User: The target is the phosphatase-like domain of a Noviherbaspirillum beta-lactamase hydrolase-like protein: MTATVTPIDDKFCVAPQLRPEELADIARMGFRSVINNRPDGEGGAEQPQNALLESAASAAGIAYAYLPVNPRAIDQEAVDRMRKLVETLPTPILAFCRSGARSTALYRLAMEQAKGGQADV

The starting binder is a nanobody: EVQLVESGGGLVQAGGSLRLSCAASGFTISGDNLYWYRQAPGKEREWVAAIRGINYTLYADSVKGRFTISRDNSKNTVYLQMNSLKPEDTAVYYCNVRIPTGYRRDESYWGQGTQVTVSS

The two are predicted to dock like this:
């Protein structure tokens, strides 16, 4: 296990910012989908563009989704979109942002809604 | 037919070690996603460890640094080395394999489980 991939449960892990050249390794780790939660431009010129990561995922046979979320403004719409992605993408899923924290928060909120509908949101 | 048989469970004192085995038949385990789960009385089954892809290992936080998952392809067997056992590790331990059968479909096979009891 590398220090950059953190399991949340048996179907979902998080990581800090991925680079395009890492997508082949992500596939070899058995991940079938990647979710990018980091808006383009957030980390300036050093941050790989979403389009490049999507192309690298496609080349590696990994399903890919872009769901950019501002870490200071996780709203209900973002959580609903995350829930839909988690419910429809092939597992296991690797989600990333700058550190993995935003992806973790989104997943936990999405799973609470998916589990019960009890929160009605 | 796919069968998984766990063994190696038993009673052990806290701080002790056990090694569980999961012998597979009806398929070859190389290249598959292999998992250990456990279920304590009155609780839901929880994930413990996984090998995915080409030897990528993952652990739940509660066992990281104490448990090691491995496999021996020549014996078609998955292992769980459990060190520094705690009473909280008491559970029935299950081996699980997931075999992809399509886009978003896996077949999931489970063993019957082996009891691990850690006394304080």
């Amino acid at each position: 296990m590398t220090a950059t991939v953190t399991p949340i449960d048996d179907k979902f892990c998080v990581a800090p910012q991925l680079r395009p050249e890492e997508l082949a390794d992500i596939a070899r780790m058995g991940f079938r989908s990647v979710i990018n939660n980091r808006p383009d431009g957030e980390g300036g010129a050093e941050q790989p563009q979403n389009a490049l990561l999507e192309s690298a995922a496609s080349a590696a046979g990994i399903a890919y989704a872009y769901l950019p979320v501002n870490p200071r403004a996780i709203d209900q719409e973002a959580v609903d979109r995350m829930r839909k992605l988690v419910e429809t993408l092939p597992t296991p899923i690797l989600a990333f942002c700058r550190s993995g924290a935003r992806s973790t928060a989104l997943y936990r909120l999405a799973m609470e809604q998916a589990k019960g509908g009890q929160a009605d949101v | 037919e796919v069968q998984l048989v766990e063994s190696g469970g038993g009673l052990v004192q806290a701080g002790g070690s056990l090694r569980l085995s999961c012998a597979a038949s009806g398929f070859t385990i190389s290249g598959d996603n292999l998992y250990w789960y456990r279920q304590a009385p009155g609780k839901e089954r929880e994930w413990v460890a996984a090998i995915r892809g080409i030897n990528y290992t993952l652990y739940a936080d509660s066992v990281k640094g104490r448990f090691t998952i491995s496999r021996d392809n020549s014996k078609n067997t998955v292992y769980l080395q459990m060190n520094s056992l705690k009473p909280e590790d008491t559970a029935v331990y299950y081996c699980n394999v997931r075999i992809p059968t399509g886009y978003r479909r896996d077949e999931s096979y489970w063993g019957q489980g082996t009891q691990v009891t850690v006394s304080s």

Where do they meet?

Model: Target loop residue Asp10 forms a salt bridge with binder Arg98, hydrogen-bonds to binder Tyr37, and touches binder Tyr35 and Trp47. The nanobody's CDR2 loop covers target Val5, Pro7, Arg28, Met29 and Pro92, while CDR3 reaches target Arg32, Glu87 and Thr88. Numbering is sequential, not by an antibody scheme. All structures and binding outcomes here are computed, not measured.

User: Any binding penalty from Asn33→His + Tyr56→Phe?

Model: None; it's a predicted bonus, and this becomes the working design. In CDR1, His33 meets target Gly30 and Pro92, where asparagine has no lasting contact. Phe56 keeps target Val5 and Met29 and adds Phe31, a nonpolar patch that may suit a ring without a hydroxyl. Either mutation could be responsible.

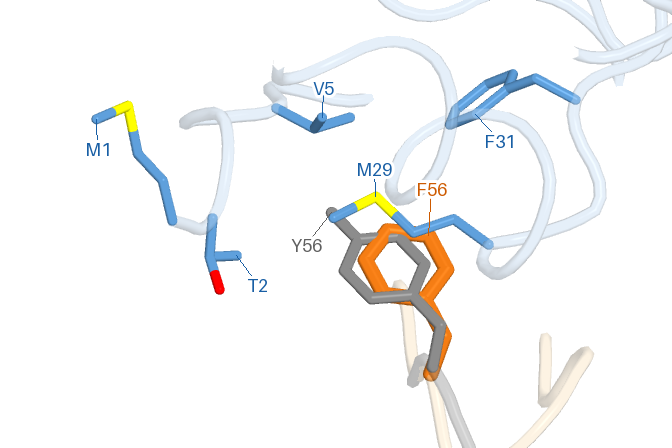
Tyr56→Phe, old side chain gray and new orange, with target Val5, Met29 and Phe31 in blue. Only one of the repeated predictions is pictured each time, with dashes for its possible hydrogen bonds; a bond that most other predictions lack is treated as absent in the text.

User: Predict the outcome of Leu58→Ile + Arg104→Trp on complex formation.

Model: It is predicted to be disfavoured relative to the working design. Ile58 touches target Pro7, as leucine does. In CDR3, Arg104 hydrogen-bonds to the target backbone at Val86, Glu87 and Leu89; tryptophan instead rests against target Ala63 and Pro90. The two effects can't be separated.

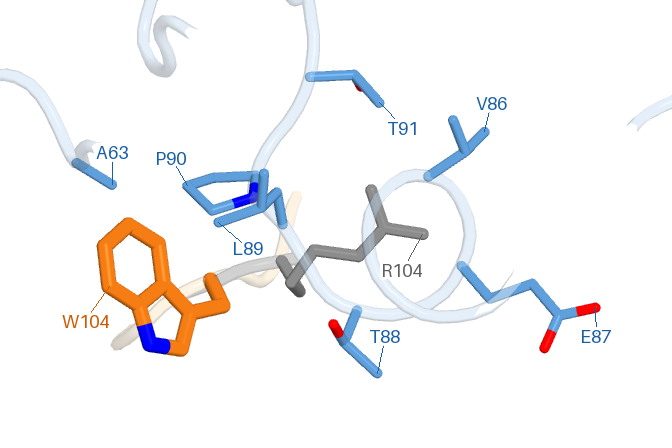
Arg104→Trp near target Ala63 and Val86 through Thr91.

User: Tyr35→Phe: keep or toss, binding-wise?

Model: Toss; predicted binding worsens sharply. Tyr35, in CDR1, lies against target Asp10, and removing just its hydroxyl leaves no reliably modelled complex. That polar tip may suit the charged neighbour.

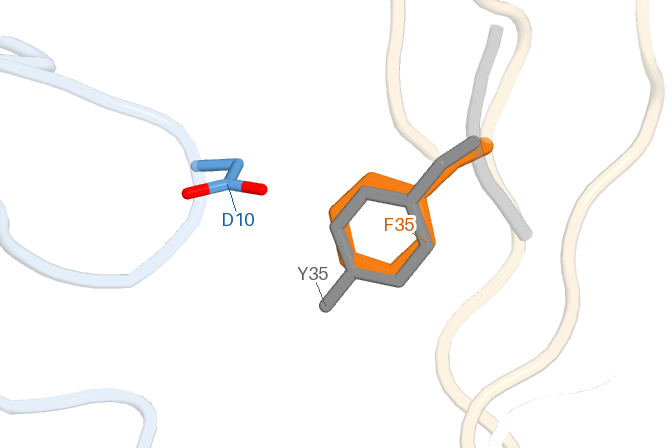
Tyr35→Phe beside target Asp10.

User: Rank His33→Trp against the working design: which binds more strongly?

Model: The working design, by a wide predicted margin. His33 fits against target Gly30 and Pro92, whereas the variant can't be placed with confidence. Tryptophan may be too bulky there.

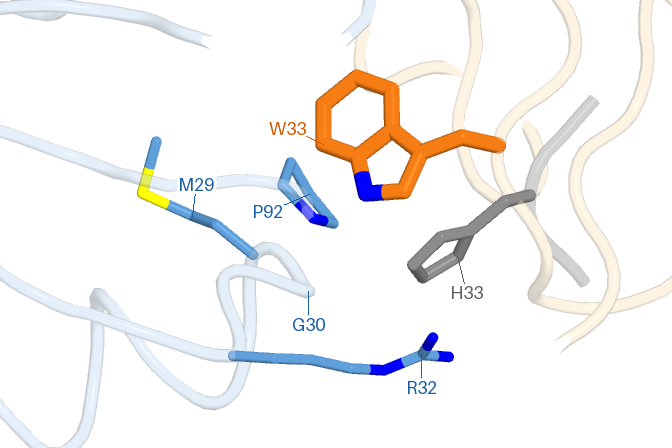
His33→Trp near target Gly30 and Pro92.

User: Any binding penalty from His33→Arg + Tyr103→Pro?

Model: Yes, a large predicted one, with no trustworthy arrangement. Arginine replaces the ring touching target Gly30 and Pro92, possibly putting positive charge near target Arg32. Proline replaces a ring touching target Pro90 and could distort CDR3.

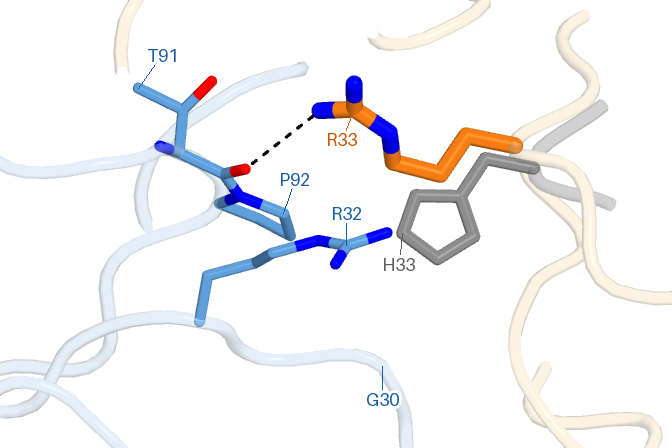
His33→Arg near target Gly30, Arg32 and Pro92.

User: Predict how Tyr103→Asp + Arg104→Gln affects complex formation.

Model: It is predicted to be disfavoured. Both original residues touch target Pro90. Asp103 has no stable contact, while Gln104 keeps that proline but lacks arginine's backbone hydrogen bonds. Aspartate may be a poor partner for the nonpolar ring.

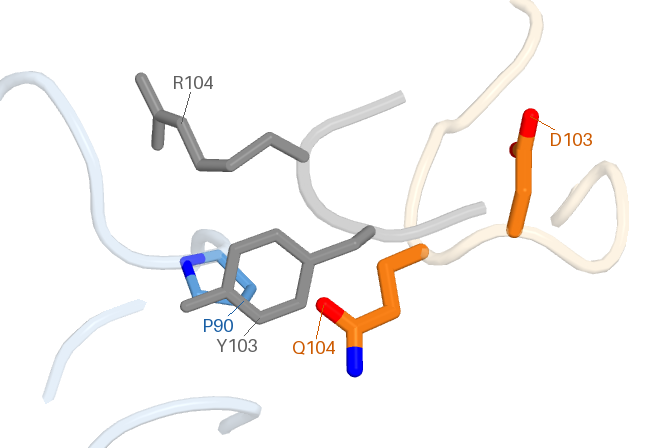
Tyr103→Asp + Arg104→Gln near target Pro90, with the old binder overlaid on the new pose.

User: His33→Met + Arg104→Gly: keep or toss?

Model: Toss; binding is expected to be much worse, and no dependable complex emerges. A flexible chain replaces the ring against target Gly30 and Pro92, and glycine removes the side chain reaching target Val86 through Pro90. Either could contribute.

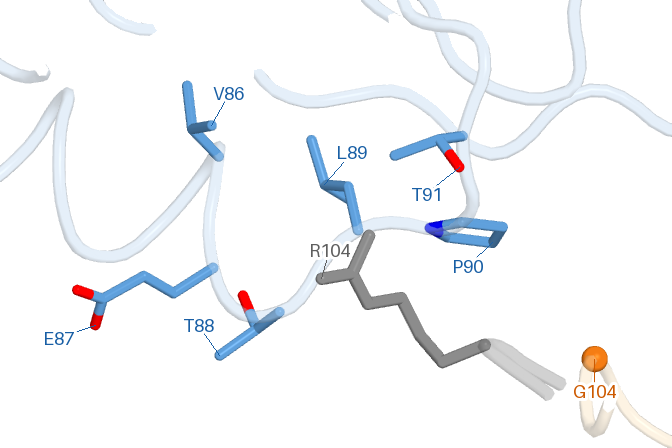
Arg104→Gly overlaid on the earlier design's pose, beside target Val86 through Thr91.

User: Rank Leu58→Trp against the working design.

Model: The working design is predicted to bind more strongly. Leucine, in CDR2, touches target Pro7; tryptophan also reaches target Val5, Cys13, Met29 and Phe31. However, binder Phe56 loses target Val5, and binder Arg52 loses target Phe31. The larger ring may gain contacts by crowding its neighbours.

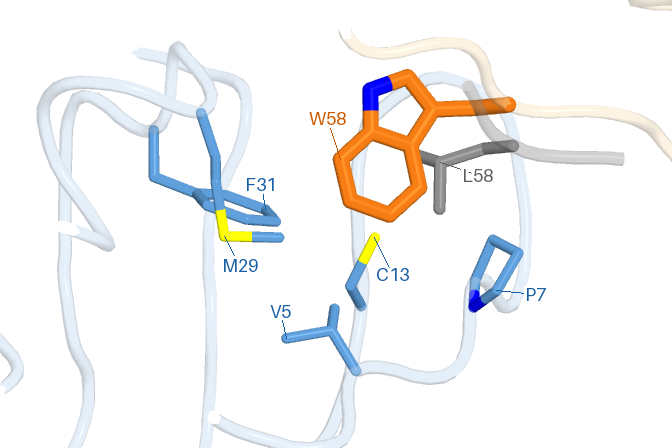
Leu58→Trp among target Val5, Pro7, Cys13, Met29 and Phe31.

User: Any binding penalty from Arg104→Thr?

Model: None predicted, and no bonus either, so arginine stays. Threonine retains only target Pro90, giving up the backbone hydrogen bonds to target Val86, Glu87 and Leu89. Those bonds apparently add little, so their loss alone is unlikely to explain the earlier setbacks.

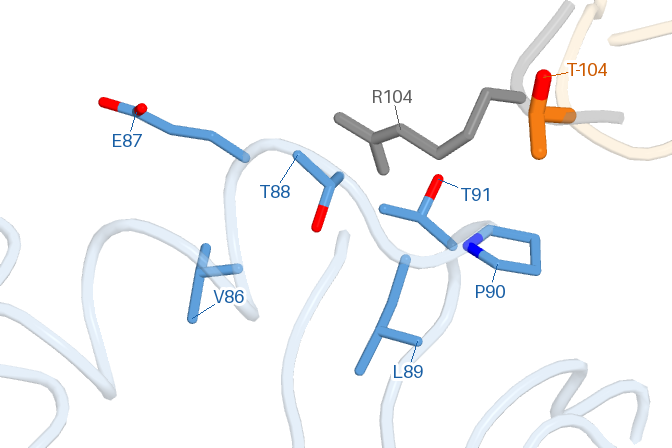
Arg104→Thr beside target Val86 through Thr91.

User: Predict the outcome of Arg52→Trp on complex formation.

Model: It is predicted to be favoured, making this the working design. In CDR2, Trp52 gives up arginine's hydrogen bond to the target Met29 backbone, keeps target Phe31 and Pro92, and adds Cys13. An aromatic face plausibly suits this hydrophobic surface better than a charge does. Binder Tyr35 also gains a hydrogen bond to the target Asp10 backbone.

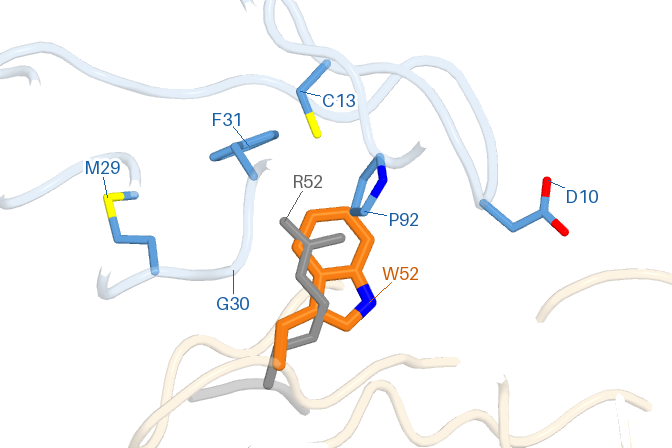
Arg52→Trp near target Cys13, Met29, Phe31 and Pro92.

User: Tyr35→Met + Leu58→Ser: keep or toss?

Model: Toss; predicted binding falls steeply, and the binder's placement is uncertain. Methionine lacks the hydroxyl that bonds to the target Asp10 backbone, while small, polar serine probably covers target Pro7 and Cys13 less well than leucine.

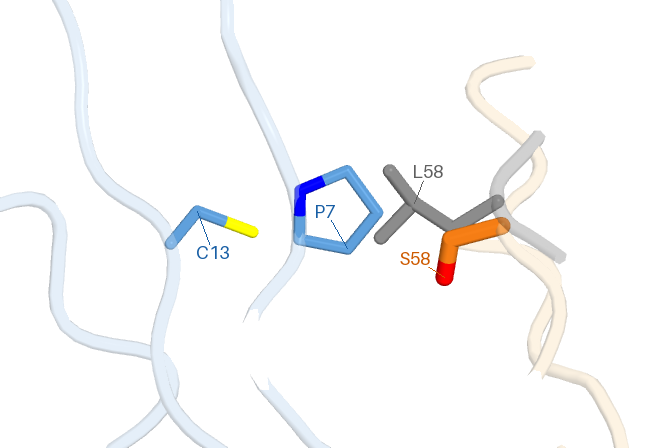
Leu58→Ser beside target Pro7 and Cys13.

User: Which binds more strongly, Tyr35→Met + Phe56→Tyr or the working design?

Model: The working design, according to the prediction. Met35 only grazes target Asp10, losing tyrosine's hydrogen bond. Tyr56 keeps target Val5, Met29 and Phe31 but returns a hydroxyl to that oily patch. Both could cost something.

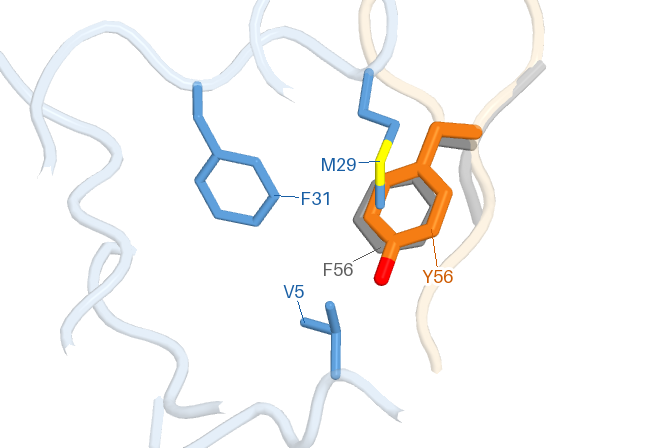
Phe56→Tyr beside target Val5, Met29 and Phe31.

User: Any binding penalty from Gly53→Tyr + Arg104→Phe?

Model: Yes, a penalty is predicted. In CDR2, Tyr53 presses against target Arg28, Met29 and Gly30, which glycine merely brushes, and adds a backbone hydrogen bond. But binder His33 loses target Gly30 and binder Trp52 loses target Cys13, suggesting crowding. Phe104 also forfeits arginine's bond to the target Thr88 backbone.

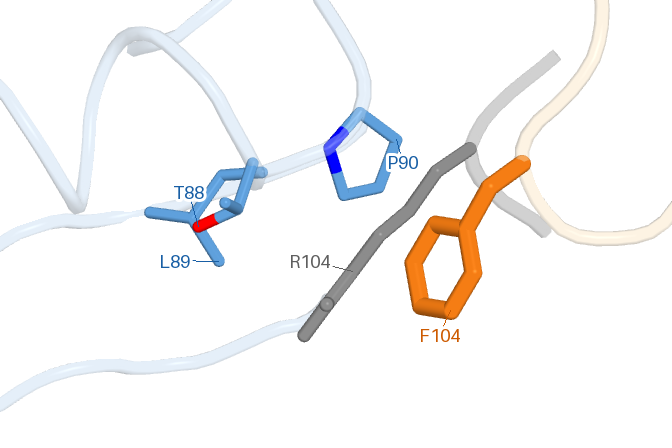
Arg104→Phe near target Thr88, Leu89 and Pro90.

User: Predict how Asp32→Gln + Leu58→Pro affects complex formation.

Model: It is predicted to be favoured, and both mutations join the working design. Binder position 32, in CDR1, has no persistent contact before or after. Pro58 keeps target Pro7 but loses Cys13. Binder Ile54 regains a backbone hydrogen bond with target Arg28, while binder Tyr35 loses its bond to target Asp10. Proline might stiffen CDR2, or removing a charge might help; the contacts don't settle it.

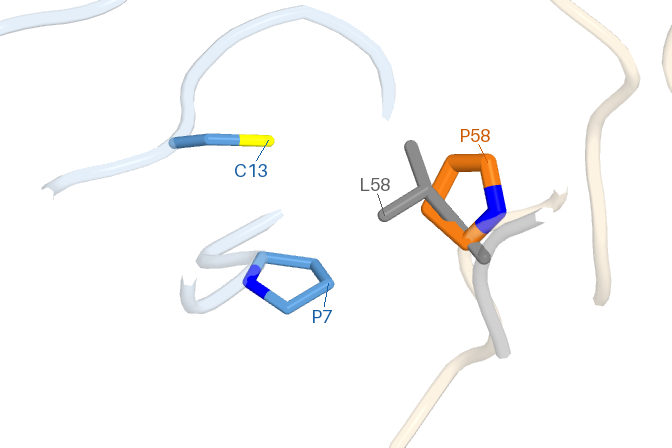
Leu58→Pro beside target Pro7 and Cys13.

User: Phe56→Val: keep or toss?

Model: Toss; modelled binding is far worse. Phenylalanine spans target Val5, Met29 and Phe31, whereas valine reaches only Met29. Binder Tyr37 also loses its packing against target Asp10. This position seems to need reach as well as hydrophobicity.

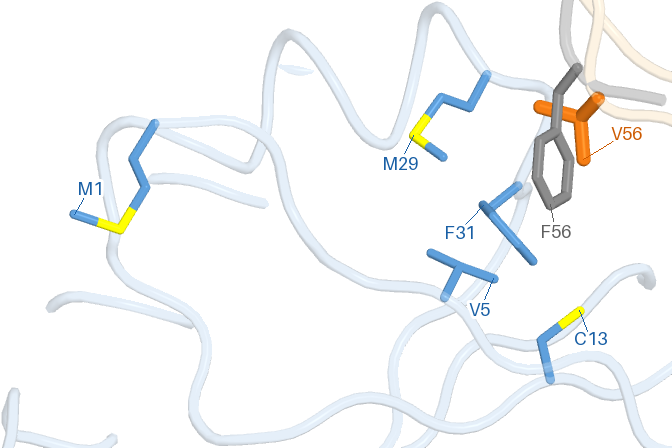
Phe56→Val near target Val5, Met29 and Phe31.

User: Rank Tyr35→Ile + Ser108→Gly against the working design.

Model: The working design is predicted to be much stronger. Tyr35 now just skims target Asp10, and isoleucine makes no lasting contact. Position 108, in CDR3, has none either way. Binder His33 loses target Gly30, but these modest changes hardly explain so large a drop.

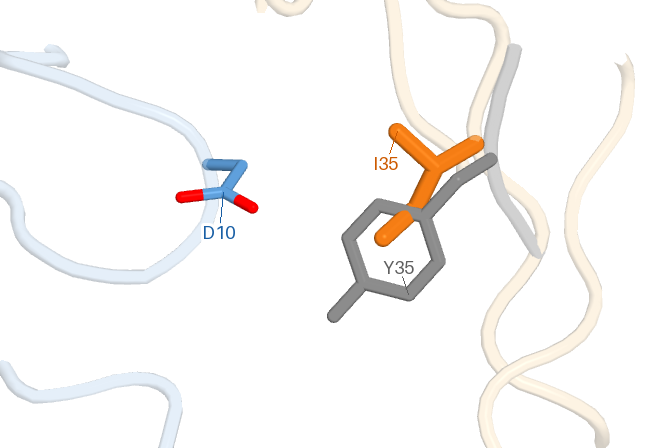
Tyr35→Ile beside target Asp10.

User: Which design comes out best overall?

Model: The one carrying Asp32→Gln + Asn33→His + Arg52→Trp + Tyr56→Phe + Leu58→Pro, predicted to bind far better than the start: EVQLVESGGGLVQAGGSLRLSCAASGFTISGQHLYWYRQAPGKEREWVAAIWGINFTPYADSVKGRFTISRDNSKNTVYLQMNSLKPEDTAVYYCNVRIPTGYRRDESYWGQGTQVTVSS

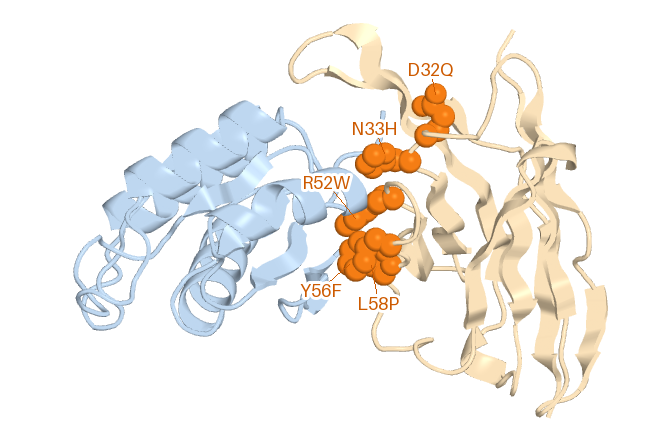
The final complex, target pale blue and binder pale orange, with side chains that differ from the start as orange spheres.

User: What does this target want from a binder?

Model: The predictions favour aromatic cover for its hydrophobic patch: binder Trp52 on target Cys13, Phe31 and Pro92, and binder Phe56 on target Val5, Met29 and Phe31. Polar contacts surround it, though no variant tests them: binder Tyr37 and Arg98 hold target Asp10, and binder Asp106 pairs with target Arg32.

They also favour binder His33 against target Gly30 and Pro92, and binder Tyr35 beside target Asp10; every variant replacing either fares worse. Compact proline works at binder 58, at least alongside Gln32. Binder 104 tolerates arginine or threonine. Avoid tryptophan at binder 33 or 58, shrinking 56 to valine, or removing the hydroxyl at 35, and be wary of new contacts that displace those of neighbouring residues.